The target is UPF0235 protein CRD36_13150, from Alphaproteobacteria.

Target sequence: MPLTPQEKGVRLAIRLTPKASKNGFGAVEQTADGGAQVKAYVTTVPEDGKANKSLIKLLSKALKIPASQISVASGQTNRNKQILFDGAPDELMRRLGHWIEDLTP

Starting nanobody, numbered sequentially along its chain: DVQLQESGGGSVQAGGSLTLSCTASGLISSSNYFGWYRQAPGKERELIATIVDPRSIFYKDSVQGRFIITRDNTGDNTKSTVTLQMNRLKPEDTAVYYCNTFNLRTEADTWGQGTRVTVSS

Modelled complex:
């Protein structure tokens, strides 16, 4: 599961590919350490946080969550990122979990 | 249809321990998200712990370090037992405890009937 609930929100594990041909999300990918992450693609370049800003906008649109409630918690300059969603962890886990299940047919 | 049955509630003195169990029957999958909630007299129901898998576990700050949630998906898929080990119990932990499951794929939402826990000072 690429989601980790916390007292004031939920963390989402992302592997971001910048300079992709299209914006979007791929499947859930298992990592070597037994974790999981969602593959994400943005067309923007990785410099000066542009790819991170595009990722936040893409997540905001897909999940209908205000961008102001979404931040990069770790991995600012790394393709492997932890994204924090602010809010009630129960409601966010249900909503984000449902979205993740829809990515895996 | 999914049904949940809680057990393990009872009375204990402060500092004691109890183990709650939630046995789920019916169609349970890896898409099921389990939670323990509690409701003290005159209070709103509150989420205290959740589990999807061993790497996705939440504890409310007031119970973290004292309570342990585990999930055992025995055998071939259709049964799950979710356990709440409650240690160092305080009078403030007195409540009815409810098990819940939510299926992340179908959004089916199921609640148990609750089990009462009383912690005496």
């Amino acid at each position: 599961m690429p989601l980790t609930p916390q007292e004031k929100g939920v963390r989402l594990a992302i592997r971001l590919t910048p300079k992709a041909s299209k914006n979007g999300f791929g499947a859930v990918e298992q990592t070597a350490d037994g974790g999981a992450q969602v593959k994400a693609y943005v067309t923007t370049v990785p410099e000066d946080g542009k790819a991170n800003k595009s990722l936040i906008k893409l997540l905001s649109k897909a999940l209908k969550i205000p961008a102001s409630q979404i931040s990069v918690a770790s991995g600012q300059t790394n393709r492997n990122k932890q994204i924090l969603f602010d809010g009630a962890p129960d409601e966010l886990m249900r909503r984000l979990g449902h979205w993740i299940e829809d990515l895996t047919p | 249809d999914v049904q949940l049955q809680e057990s393990g509630g009872g009375s204990v003195q402060a500092g004691g321990s109890l183990t709650l169990s939630c046995t789920a029957s019916g169609l349970i999958s890896s898409s099921n998200y389990f939670g323990w909630y509690r409701q003290a007299p005159g209070k709103e129901r509150e989420l205290i712990a959740t589990i999807v898998d061993p790497r996705s576990i939440f504890y409310k700050d007031s119970v973290q370090g004292r309570f342990i949630i585990t999930r055992d998906n025995t055998g071939d898929n259709t049964k799950s037992t979710v356990t709440l080990q409650m240690n160092r119990l305080k009078p403030e932990d007195t409540a009815v405890y409810y098990c819940n499951t939510f299926n992340l794929r179908t959004e089916a939402d199921t609640w148990g009937q609750g089990t009462r826990v009383t912690v005496s000072s």

Every structure and outcome described here is a computed prediction, not an experimental measurement.

The first design makes the change R105E in CDR3, and computed binding goes down sharply. In the parent sequence, the binder's Arg105 forms a salt bridge with target Glu101 and hydrogen bonds to the target backbone at Glu101 and Thr104. With glutamate here, the nanobody cannot be placed reliably on the target. A likely reason is that the change removes those bonds and sets one negative charge beside another.

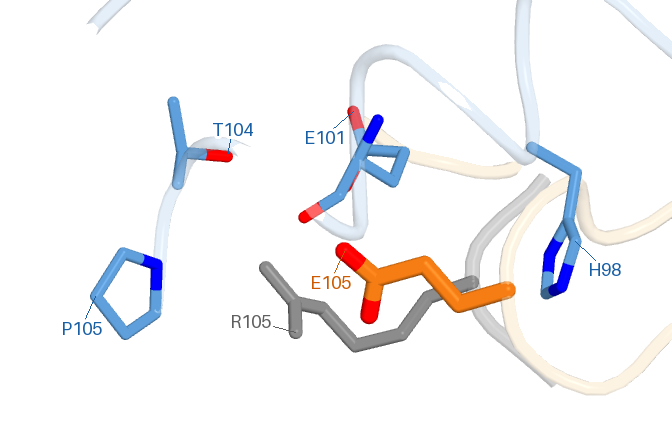
R105E laid onto the parent's pose, with the old side chain in gray, the new one in orange, and target His98, Glu101, Thr104 and Pro105 in blue. Here and below, any dashes link polar atoms that lie close in one sampled model; only those that persist from model to model count as bonds in the text.

I57V/E107D, also made from the starting sequence, is expected to reduce affinity greatly. Binder position 57 in CDR2 only grazes the target with either side chain. In CDR3, Glu107 lies against target His98, whereas the shorter Asp107 hydrogen bonds to it. Elsewhere, the binder's Leu47 leaves target Asp90, and its Asn100 loses a hydrogen bond to target Arg94. These losses may matter, but neither change can be singled out as their cause.

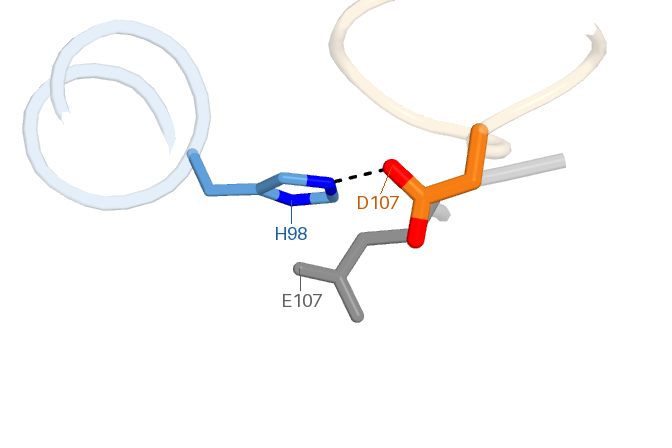
E107D beside target His98.

For R105N, the predicted effect is strongly negative. Asparagine is neutral and much shorter than arginine, so it cannot reproduce the salt bridge to target Glu101, and no dependable binding arrangement emerges. Since a neutral residue fares badly here just as an acidic one does, repulsion is probably not the whole explanation. Arginine's own charge and reach appear to be valuable.

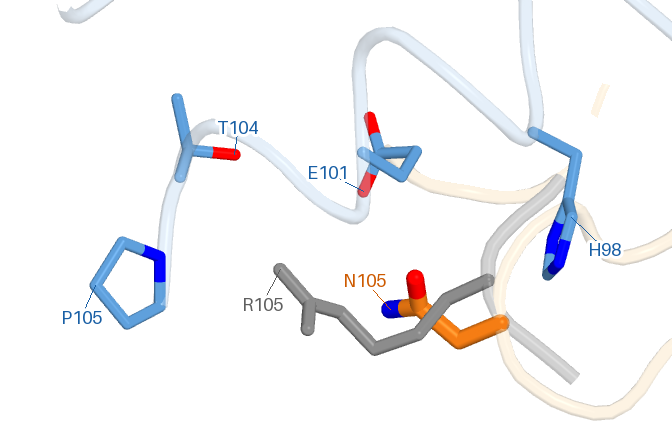
R105N laid onto the parent's pose, near target His98, Glu101, Thor104 and Pro105.

With F58M/E107L, computed binding goes up. Met58 in CDR2 covers the same target residues as the phenylalanine it replaces: Pro5, Gln6, Glu7 and Pro89. Leu107 likewise keeps the contact with target His98, although the binder's Ser56 and Arg105 give up some of their interactions. A nonpolar side chain may suit the histidine ring better than a carboxylate does, but the contacts do not show which change helps. This design becomes the parent sequence.

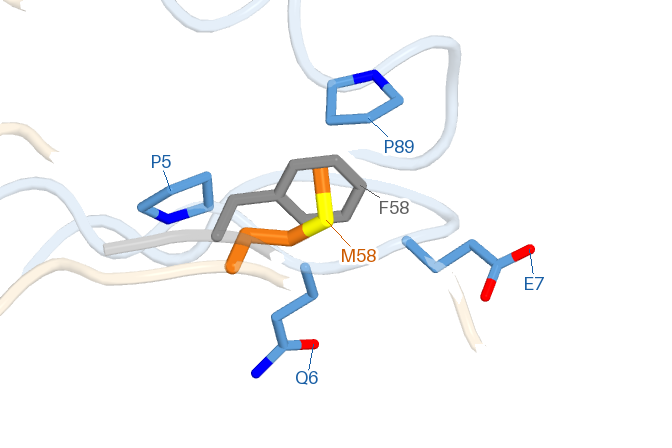
F58M among target Pro5, Gln6, Glu7 and Pro89.

The next design, N100Y/L107E, has a large negative predicted effect. The binder's Asn100 hydrogen bonds to target Arg94, but the bulkier Tyr100 hardly touches it, and the salt bridge from binder Asp109 to the same arginine disappears. Glu107 still rests on target His98. Disturbed polar contacts around Arg94 are a plausible cause, though the return to glutamate may also contribute.

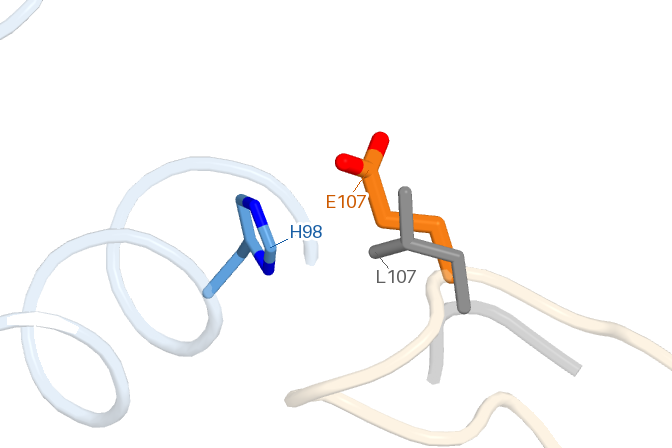
L107E beside target His98.

F102K is expected to reduce affinity. Phe102 in CDR3 lies against target Arg94, a pairing that suits an aromatic ring. Lys102 contacts target Asp90 instead, and the nanobody shifts, breaking hydrogen bonds from its Ser31, Tyr37 and Asp61 to target Glu101, Asp90 and Glu7, respectively. The new positive charge probably favors the aspartate over the arginine, at the expense of the wider interface.

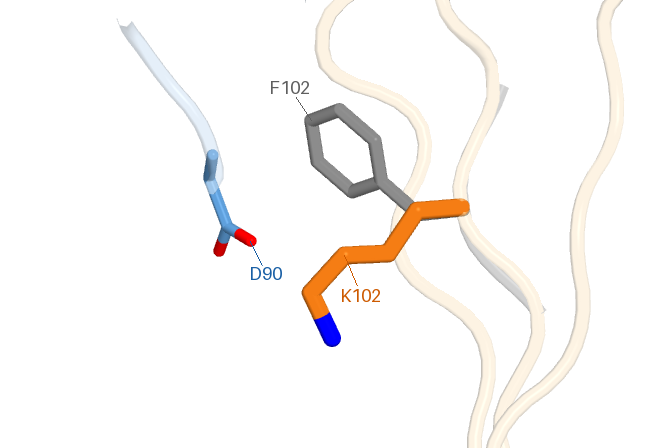
F102K near target Asp90, with the parent binder laid onto the new pose.

The predicted effect of L104F is positive. Leu104 in CDR3 touches target Gly97 and Glu101, and its backbone hydrogen bonds to target His98. Phe104 keeps all of this and also reaches Met1, Met93 and Arg94 of the target. Glycine leaves an open patch on a helix, and the larger ring appears to cover it while extending to the nonpolar methionines. The change joins F58M/E107L in the parent sequence.

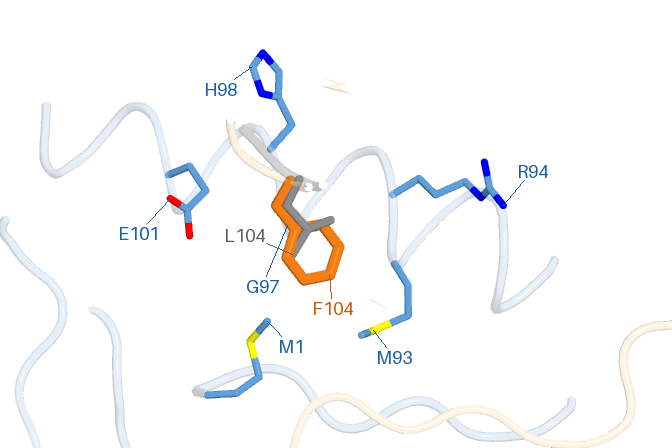
L104F with target Met1, Met93, Arg94, Gly97, His98 and Glu101.

Y33L/M58Y is expected to enhance affinity. In CDR1, Leu33 keeps the tyrosine's contact with target Met93 but not the one with Arg94. Met58 by now touches only target Pro5 and Gln6, whereas Tyr58 also covers Glu7 and Pro89 and hydrogen bonds to Glu7. The salt bridge from binder Lys60 to that glutamate is lost. A ring bearing a hydroxyl seems well matched to a patch of prolines and polar residues, although the benefit could come from either change. Both are carried forward.

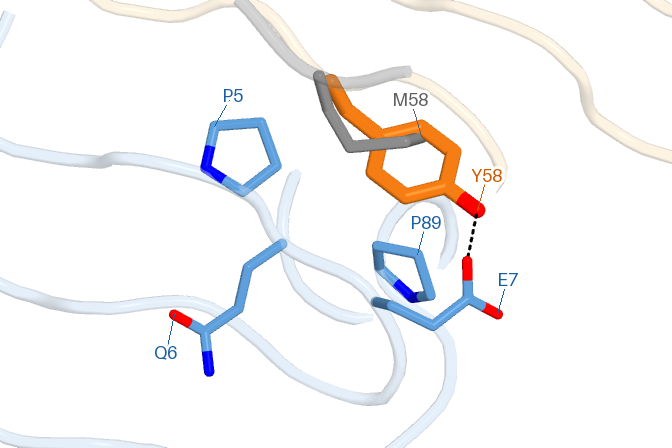
M58Y among target Pro5, Gln6, Glu7 and Pro89.

Computed binding goes down steeply with L33Y/S56F. The restored Tyr33 touches target Met93, as leucine does. In CDR2, Ser56 hydrogen bonds to the backbone of target Leu3, and Phe56 trades this bond for packing against target Met1. The binder's Val52 and Asp53 both lose their hold on Met1. The ring may crowd the loop where it meets the target's N-terminus, though its effect is not separated from that of Tyr33.

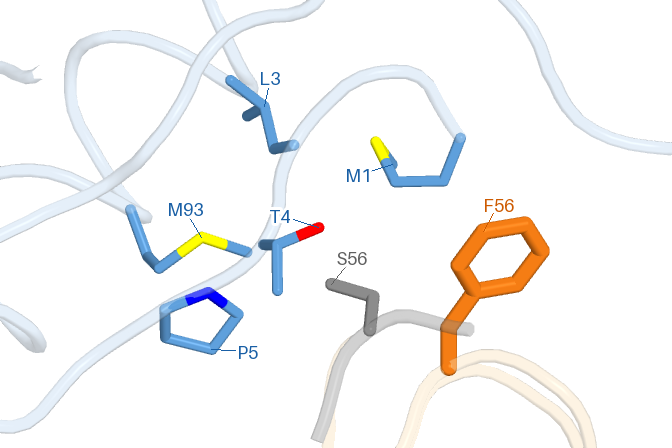
S56F with target Met1, Leu3, Thr4, Pro5 and Met93.

L33V/D53L is expected to reduce affinity severely. In the parent sequence, Leu33 rests on target Met93 and Asp53 hydrogen bonds to the backbone of target Met1. The variant yields no trustworthy complex, so its contacts are unknown. Valine has less reach than leucine, and a leucine side chain cannot make aspartate's hydrogen bond, so either change could be responsible.

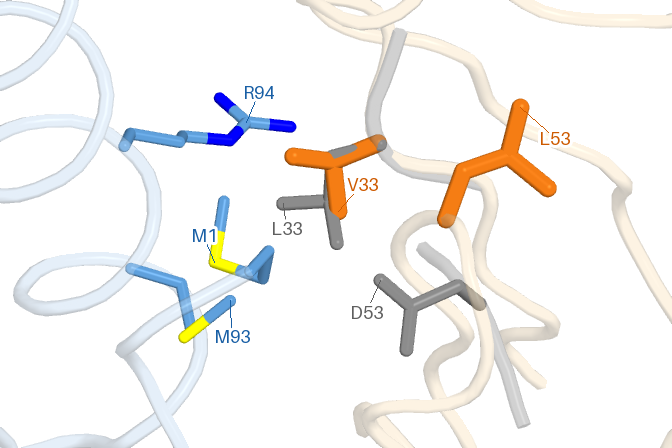
L33V/D53L laid onto the parent's pose, near target Met1, Met93 and Arg94.

For R55V/F102R, the predicted effect is strongly negative. The binder's Arg55 hydrogen bonds to the backbone of target Asp33 and lies against Gly34, while Val55 simply rests on Asp33. Arg102 abandons target Arg94 for a salt bridge with target Asp90. The nanobody moves, and its Ser31, Leu33 and Tyr37 lose their former contacts. The resemblance to F102K suggests that a positive charge at binder position 102 pulls the interface out of register, even when it finds an acidic partner.

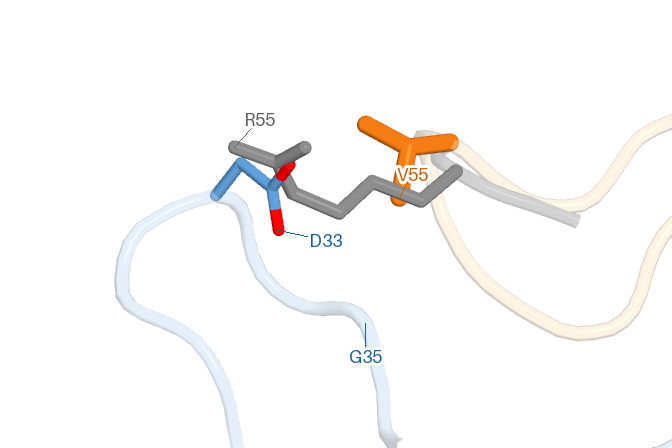
R55V near target Asp33 and Gly35, with the parent binder laid onto the new pose.

The single change L33T sends computed binding far down. Leu33 contacts target Met93, but Thr33 meets target Pro5 in a displaced arrangement. The binder's Thr50 and Val52 also settle against Pro5, while its Tyr37 and Leu47 lose their contacts with target Asp90, and its Ser31 loses the bond to target Glu101. A short, polar, beta-branched side chain is probably a poor partner for methionine and may favor this other placement.

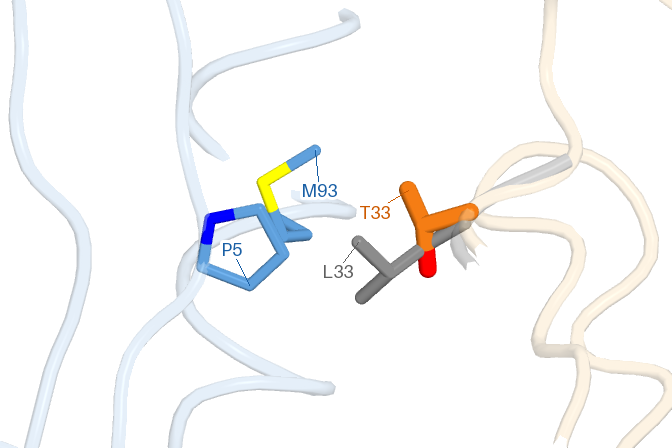
L33T with target Pro5 and Met93, the parent binder laid onto the new pose.

L33P/R55S has a negative predicted effect. Pro33 makes no lasting contact in place of leucine's packing on target Met93. Ser55 only brushes the target and lacks arginine's hydrogen bond to the backbone of target Asp33. The binder's Tyr37 also switches its hydrogen bond from target Asp90 to Arg94. Both new side chains seem too short to do the work of the old ones.

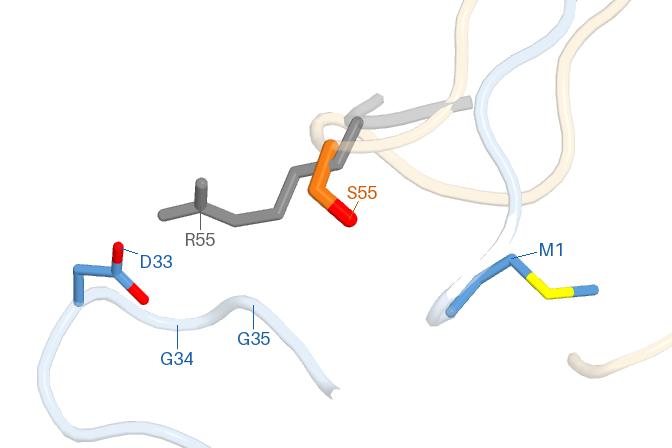
R55S with target Met1, Asp33, Gly34 and Gly35.

With D53V/L107F, computed binding goes down by a wide margin. Phe107 sits on target His98 as leucine does, but Val53 cannot keep aspartate's hydrogen bond to the backbone of target Met1. Packing is also lost between binder Val52 and Met1, and between binder Arg105 and target Glu101. As in L33V/D53L, a nonpolar residue at position 53 accompanies a large loss, which points to the aspartate without isolating it.

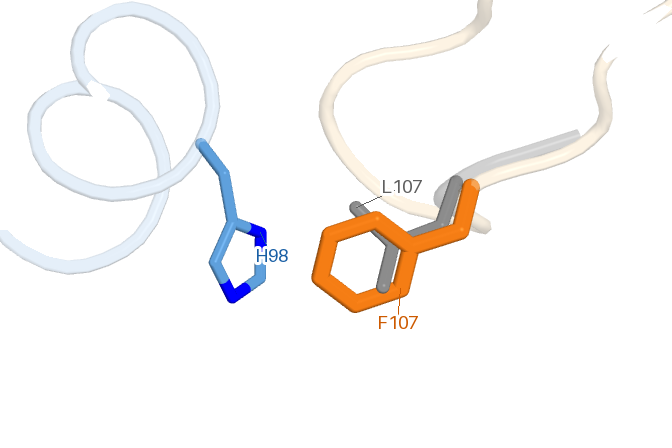
L107F beside target His98.

I57D is expected to reduce affinity. The binder's Ile57 only skims target Pro5, and Asp57 has no consistent partner, so direct contacts explain little. Nearby, however, the binder's Val52 and Asp53 lose their interactions with target Met1. Isoleucine may therefore help indirectly, by supporting the shape of CDR2.

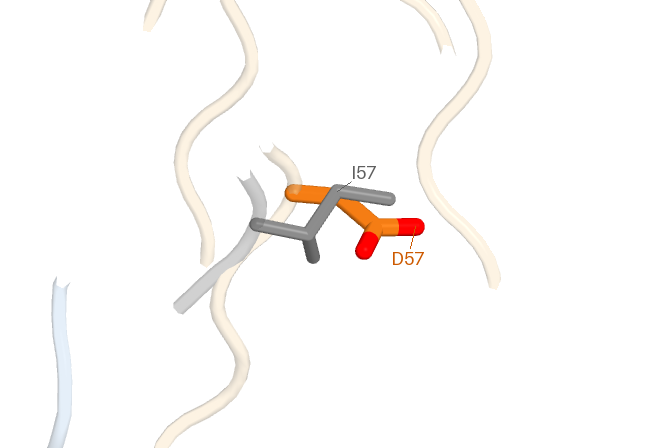
I57D, with no target residue close enough to be drawn.

The predicted effect of L33G/I57K is negative. Gly33 has no side chain to lay against target Met93, and Lys57 remains at the fringe of target Pro5, like isoleucine. Lost packing at binder position 33 is a reasonable explanation. Yet this design suffers less than L33T, which suggests that threonine does some harm beyond giving up the methionine contact.

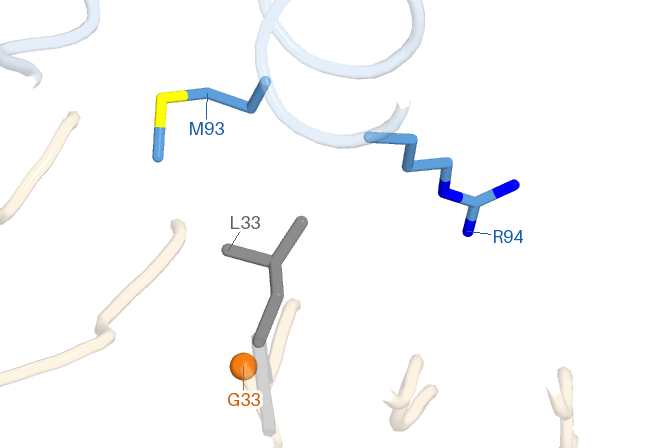
L33G near target Met93 and Arg94.

S56M/F102L brings computed binding down sharply. Met56 touches target Met1, Leu3 and Met93 but forfeits serine's hydrogen bond to the Leu3 backbone. As in the design containing Phe56, the binder's Val52 and Asp53 lose their contacts with Met1. Leu102 still lies against target Arg94, but binder Asn100 no longer bonds to that arginine. The added nonpolar contact apparently cannot repay the lost hydrogen bonds, whichever change matters more.

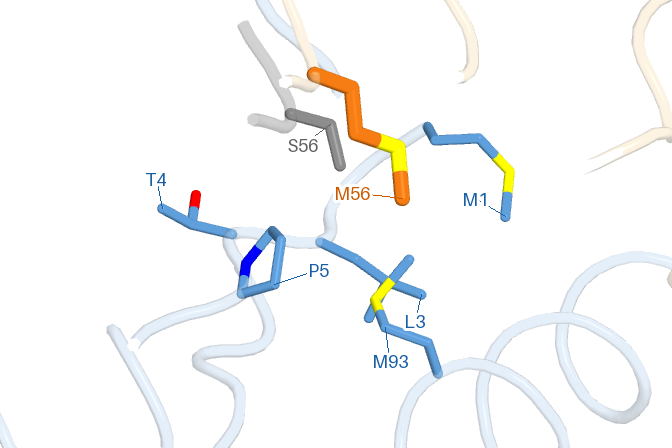
S56M with target Met1, Leu3, Thr4, Pro5 and Met93.

I57K/D109Q is expected to reduce affinity greatly. In the parent sequence, Ile57 hardly meets the target, while Asp109 in CDR3 forms a salt bridge with target Arg94 that neutral glutamine cannot make. No reliable placement is found for the variant. Because Lys57 also occurs in L33G/I57K, which still docks, the missing charge is the likelier cause, although D109Q is not tested alone.

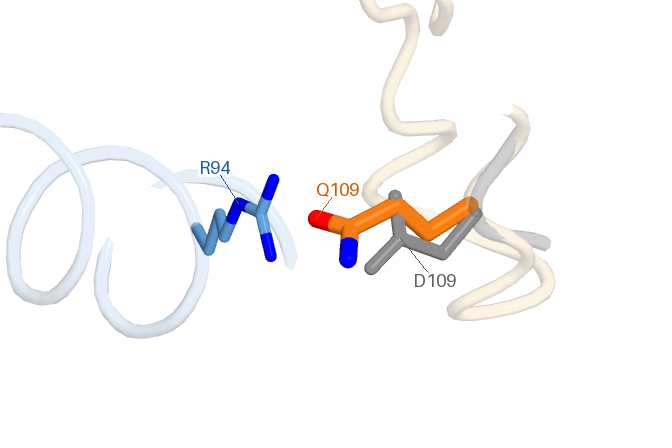
D109Q laid onto the parent's pose, beside target Arg94.

The best design overall is the parent sequence established by Y33L/M58Y. Relative to the starting nanobody it carries Y33L/F58Y/L104F/E107L. Its predicted binding is far better, and its interface is modelled with confidence.

Final sequence: DVQLQESGGGSVQAGGSLTLSCTASGLISSSNLFGWYRQAPGKERELIATIVDPRSIYYKDSVQGRFIITRDNTGDNTKSTVTLQMNRLKPEDTAVYYCNTFNFRTLADTWGQGTRVTVSS

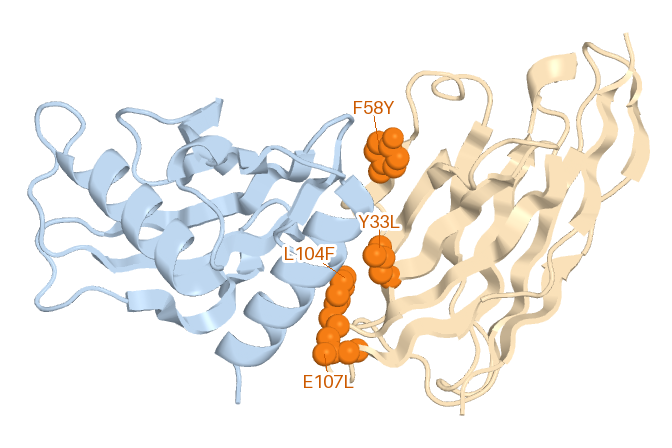
The whole final complex, with the target in pale blue, the binder in pale orange, and the side chains that differ from the start as orange spheres.

Against this target, the predictions favor a binder that covers the helical surface from Asp90 to Glu101 with nonpolar side chains while pairing with its charges. The clearest gain is phenylalanine at binder position 104, which spans target Gly97 and the nearby methionines. The favored design also sets Leu33 on target Met93, Leu107 on target His98 and Phe102 on target Arg94. Around this packing, it keeps the long, positive Arg105 for target Glu101, and the acidic Asp109 and compact, polar Asn100 for target Arg94.

Along the target's N-terminal segment, the predictions favor small hydrogen-bonding residues in CDR2, with Asp53 and Ser56 meeting the exposed backbone. They also favor keeping the binder's Arg55 and Ile57, and placing Tyr58 over target Pro5, Gln6, Glu7 and Pro89. Many of these preferences rest on paired changes and are less certain than those at binder positions 104 and 105.

The changes to avoid, on this computed evidence, are a positive charge at binder position 102, short side chains at 33, bulky or nonpolar ones at 53 and 56, and removal of the charges at 105 and 109. A new contact is not enough in itself: designs that gain a salt bridge or extra packing are still predicted to bind less well when they shift the nanobody or break its hydrogen bonds to the target's N-terminal backbone.